The target was the bacterial plasmid mobilization relaxosome protein MobC.

Target sequence: MVNRKRPIILRCPVTAEERTLIEQKMAQLQTKRIGAYLRKMVIDGYIIYVDTRDIKEMNKLLSAIGRNINQIAKRVNAGGSTYQADMEEIRERLDQIWQLQRRILLSQR

Starting minibinder: SEPLENETEEERQKRLAKEKKEALKELEKLAKLNVKLADKLLKVLKKFINSDDPEKSKEYFKEILKIFKEPVKTSKEFLEVVLAQ

All structures and outcomes here were computed by prediction, and none was measured.

## Trial 1: position 61

The binder mutation F61->K ranked lower than the starting design, which remained the current lead. On the binder's second helix, F61 had rested against target I72, A73 and V76. The variant could not be placed reliably, plausibly because a charged side chain suited that nonpolar patch poorly.

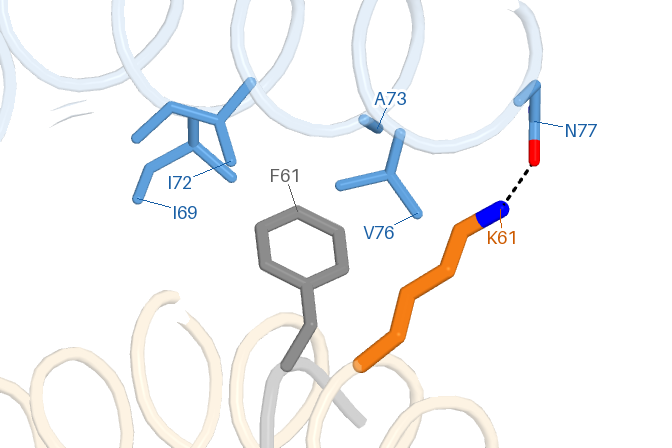
F61->K near target I72, A73 and V76, with the old side chain gray, the new one orange and target residues blue. Only one of the repeated predictions is pictured each time, with dashes for its possible hydrogen bonds; some don't hold up in repeat predictions, and the text doesn't count them.

## Trial 2: positions 15 and 80

Together, R15->Y and E80->D ranked far lower. Binder R15 had only grazed target D44, and E80 had no consistent partner. The variant's placement was uncertain, and these sparse contacts explained neither the drop nor which mutation caused it.

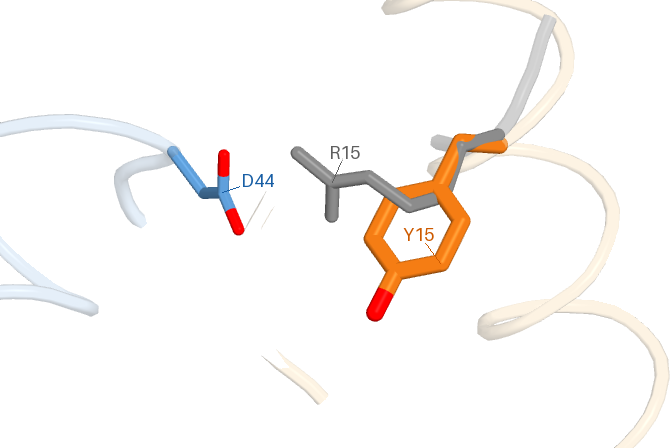
R15->Y beside target D44, overlaid on the earlier design's pose.

## Trial 3: position 27

L27->I lowered the ranking. This first-helix leucine had lain against target I48 and L105, and no dependable arrangement emerged for its replacement. Isoleucine branches closer to the backbone, which may have disturbed the fit or the helix.

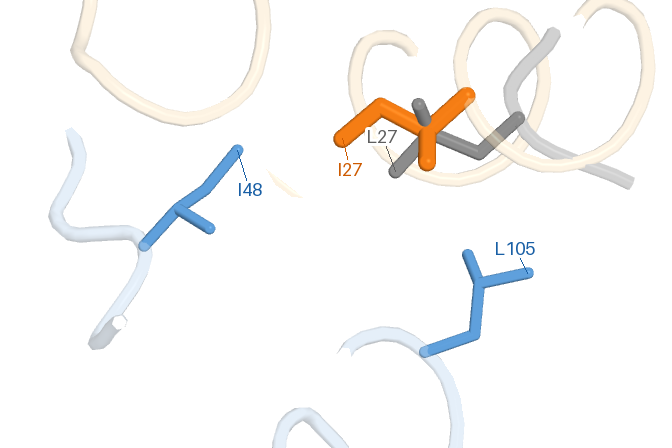
L27->I with target I48 and L105.

## Trial 4: position 78

With F78->T, the design ranked far lower. The ring had covered target Q101, I104 and L105 from the second helix. Threonine was probably too small to span that surface, though its own contacts could not be established.

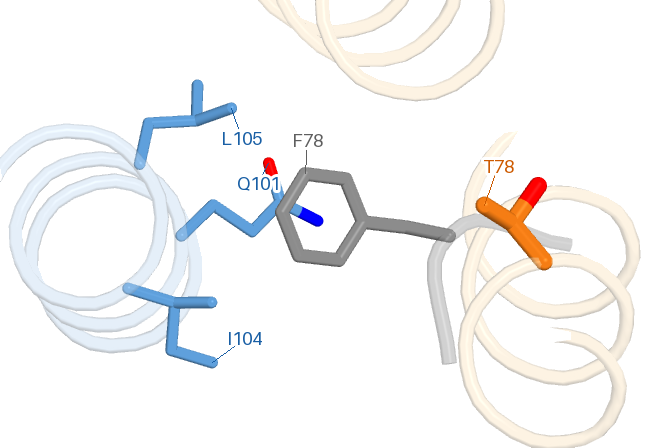
F78->T superimposed on the earlier pose, with target Q101, I104 and L105.

## Trial 5: position 31

A31->I ranked far below the current lead. The first-helix alanine had sat just within reach of target Q101 and L105. A bulky, branched replacement may have crowded them, but the modelled complex was too uncertain to confirm this.

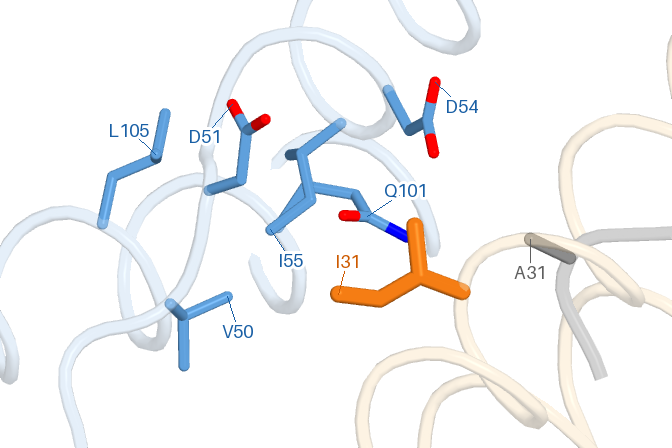
A31->I among target residues including I55, Q101 and L105.

## Trial 6: position 34

The N34->K variant ranked far lower. N34, on the first helix, had only brushed target Q101, and the variant had no trustworthy placement. So light a contact did not account for so large a loss.

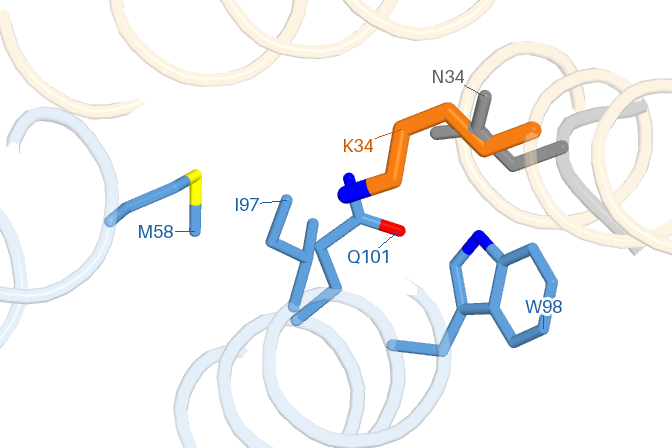
N34->K laid onto the earlier pose near target M58, I97, W98 and Q101.

## Trial 7: positions 15 and 41

Combining R15->Q with L41->V gave a lower ranking. These first-helix residues had made marginal contact with target D44 and L94, respectively, and the new geometry was unresolved. Either losing a charge near the aspartate or shortening the leucine could have contributed.

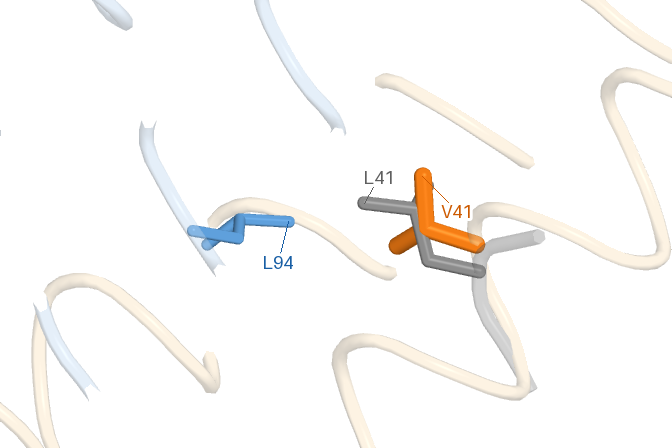
L41->V and target L94, shown in the earlier design's pose.

## Trial 8: position 12

R12->G ranked lower, leaving the starting design as the current lead. Early in the first helix, R12 had formed a salt bridge with target D44 and a hydrogen bond to the backbone of target I43. Glycine could supply neither side-chain interaction and may also have loosened the helix, although the variant's position remained unclear.

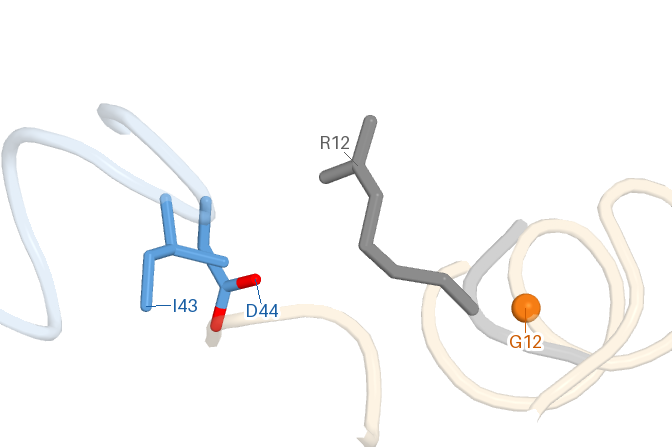
R12->G overlaid on the earlier pose beside target I43 and D44.

## Trial 9: position 35

V35->K ranked far higher and became the current lead. Valine had scarcely reached target W98 from the first helix, whereas lysine lay against it. Its long hydrocarbon stem and terminal charge probably suited the aromatic ring.

The whole binder also shifted, so the gain may not have been purely local. Binder E2 met target A36, binder E5 met target K5, and binder K20 hydrogen-bonded to the backbone of target Q108, while binder L27 left target I48.

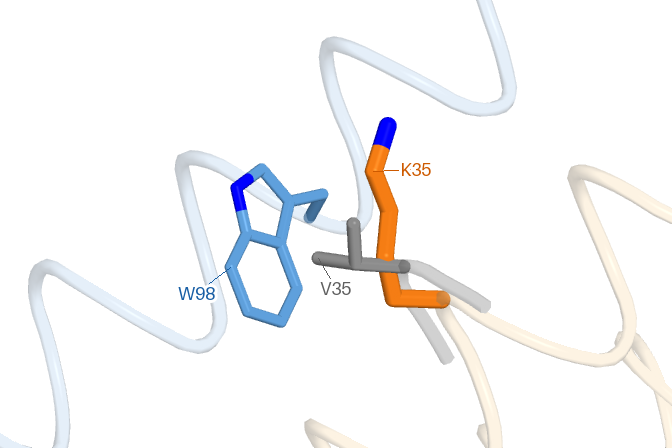
V35->K next to target W98.

## Trial 10: positions 71 and 75

P71->F and S75->A together ranked higher, and both joined K35 in the current lead. Proline had barely reached target L94, while phenylalanine nestled against target L62, L94 and I97. Position 75 kept its contact with target L62.

Fuller hydrophobic coverage and a more regular second helix were plausible reasons, but neither mutation was tested alone. Elsewhere, binder E19 and K20 gained contact with target Y46, and K20 hydrogen-bonded to the backbone of target I47, as binder E2 and P3 lost some contacts.

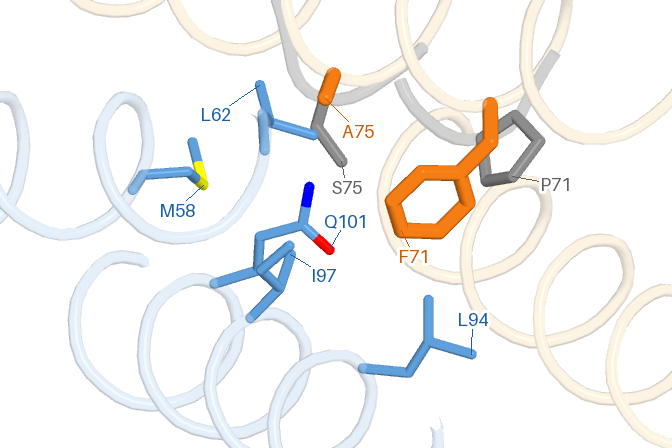
P71->F and S75->A with target residues including L62, L94 and I97.

## Trial 11: position 24

L24->K ranked lower than the current lead. The first-helix leucine had pressed against target Q108, but lysine only skimmed target L105. Despite gains elsewhere, binder E19 lost target Y46 and binder K20 lost its hydrogen bond to target I47, suggesting that leucine helped seat this stretch.

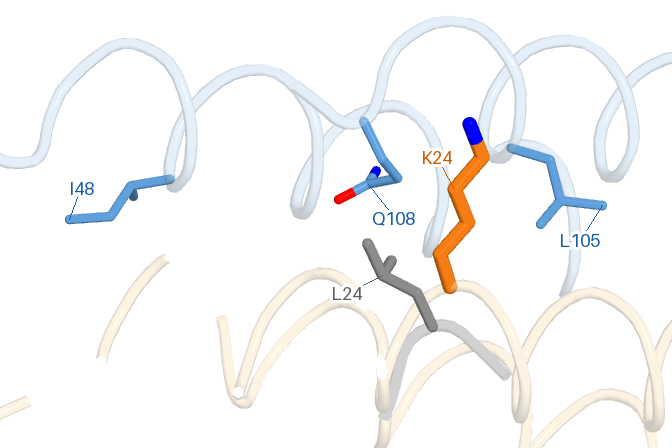
L24->K near target I48, L105 and Q108.

## Trial 12: positions 16 and 64

The pair L16->Y and I64->V left the ranking about the same and was not kept. Binder position 16 traded target D44 and G45 for contact with Y46 and a hydrogen bond to the I47 backbone. On the second helix, valine still reached target I69. Gains and losses may have cancelled.

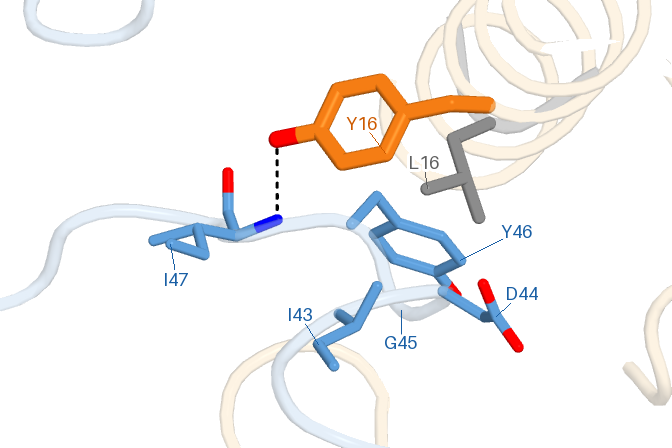
L16->Y alongside target I43 through I47.

## Trial 13: positions 31 and 79

A31->G with L79->V ranked about level with the current lead, which stayed in place. Glycine loosened the contact with target Q101, and valine retained target I55 but lost M58. New contacts, including a salt bridge from binder E28 to target R102, may have compensated.

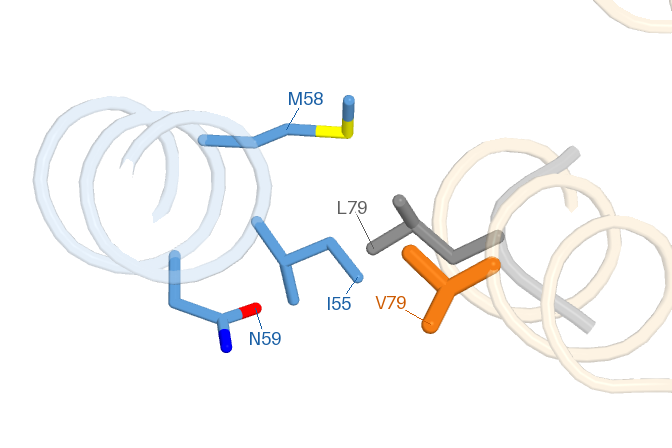
L79->V with target I55, M58 and N59.

## Trial 14: positions 19 and 78

The variant carrying E19->Y and F78->T ranked far lower. Binder position 19 still touched target Y46, but position 78 exchanged packing against target M58, Q101 and I104 for a hydrogen bond to Q101. Binder K20 also lost target I47. Losing the phenylalanine ring was the likelier cause, since F78->T alone had ranked far lower in trial 4.

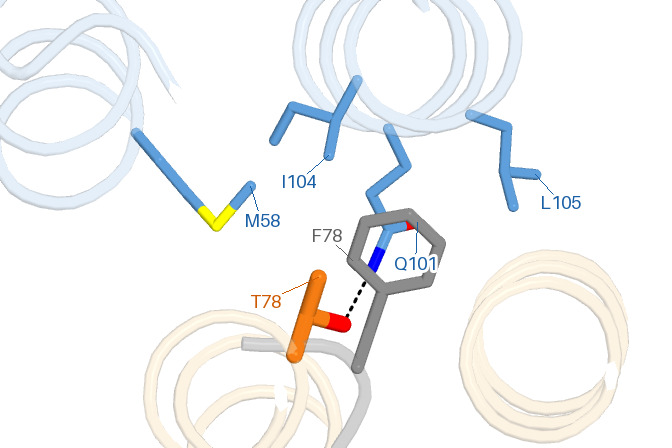
F78->T facing target M58, Q101, I104 and L105.

## Trial 15: position 27

L27->R made little difference to the ranking and was not carried forward. Arginine gave up target I48, kept L105 and hydrogen-bonded to Q108. Its flexible stem may have replaced leucine more readily than isoleucine did, although trial 3 used an earlier lead.

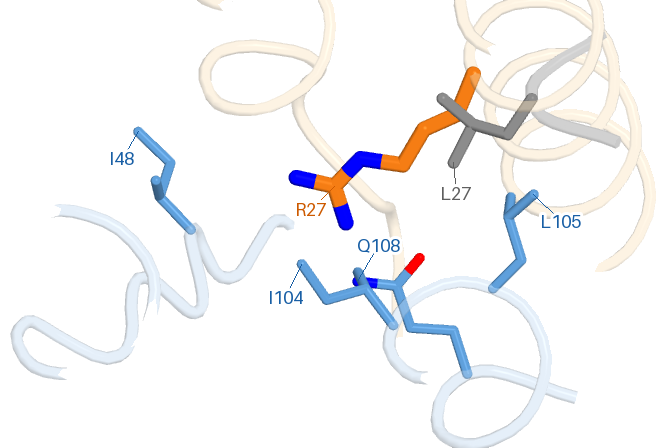
L27->R among target I48, I104, L105 and Q108.

## Trial 16: position 28

After E28->M, the ranking was essentially unchanged, and the current lead stood. Both side chains leaned on target L105 from the first helix, suggesting that this contact did not depend on charge.

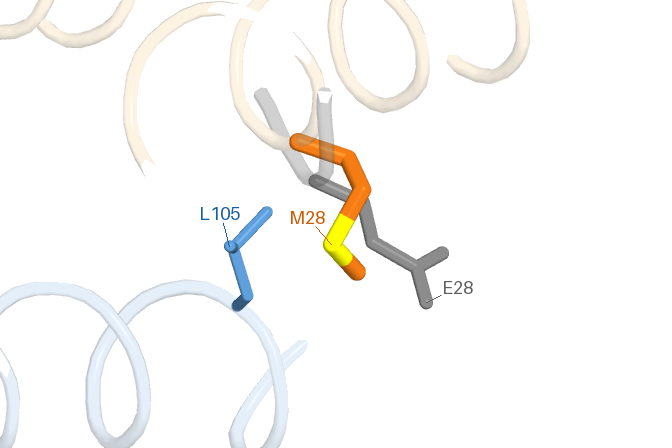
E28->M beside target L105.

## Trial 17: positions 16 and 45

L16->V plus L45->I ranked roughly even with the current lead and did not replace it. Valine kept target D44 and swapped G45 for Y46. Farther along the first helix, isoleucine held target I90 and added M87. Binder K20 lost its packing against target I47, perhaps offsetting any benefit.

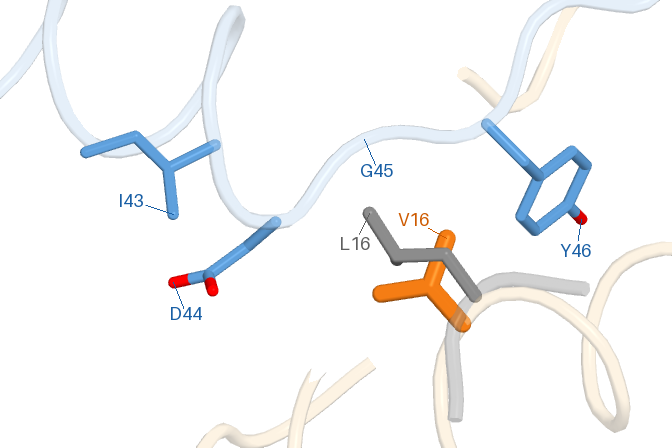
L16->V near target I43 through Y46.

## Trial 18: position 42

L42->I ranked about the same and was not adopted. Both first-helix side chains contacted target R91 and L94, so this site appeared to accept either shape.

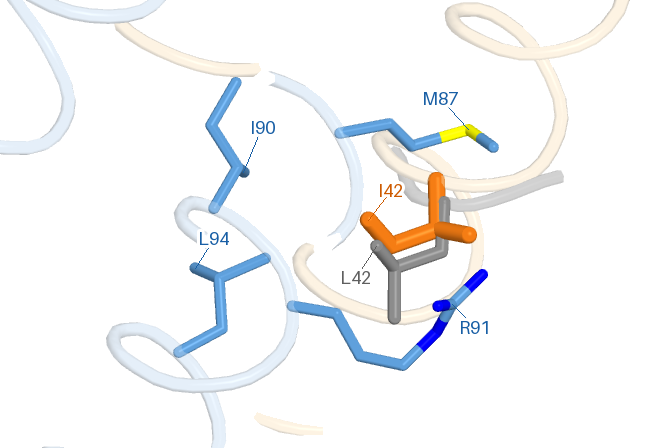
L42->I with target M87, I90, R91 and L94.

## The final design and what MobC favored

The best design came from trial 10. It carried V35->K, P71->F and S75->A, ranked far higher than the start and had a confidently predicted interface.

Final sequence: SEPLENETEEERQKRLAKEKKEALKELEKLAKLNKKLADKLLKVLKKFINSDDPEKSKEYFKEILKIFKEFVKTAKEFLEVVLAQ

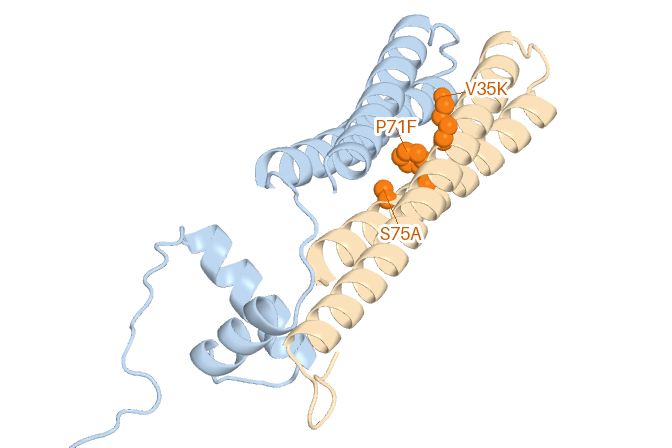
The final complex, with the target pale blue, the binder pale orange and side chains differing from the start as orange spheres.

The predictions favored a mostly hydrophobic face across both binder helices. On the second helix, they favored large nonpolar rings: F61 against target I69 and A73, F78 against target M58, Q101 and I104, and F71, tested only alongside A75, against target L62, L94 and I97. On the first helix, the clearest preference was lysine at 35 against target W98. The predictions also favored keeping leucine at 24 beside target Q108, a small residue at 31 beside target Q101, and arginine at 12 near the backbone of target I43.

Binder positions 16, 28, 42, 45, 64 and 79 tolerated the replacements tried, several only in pairs, without a clear gain, and position 27 accepted arginine. The predictions argued against lysine at 24, 34 or 61, isoleucine at 27 or 31, glycine at 12 and threonine at 78, and against both pairs that replaced binder R15.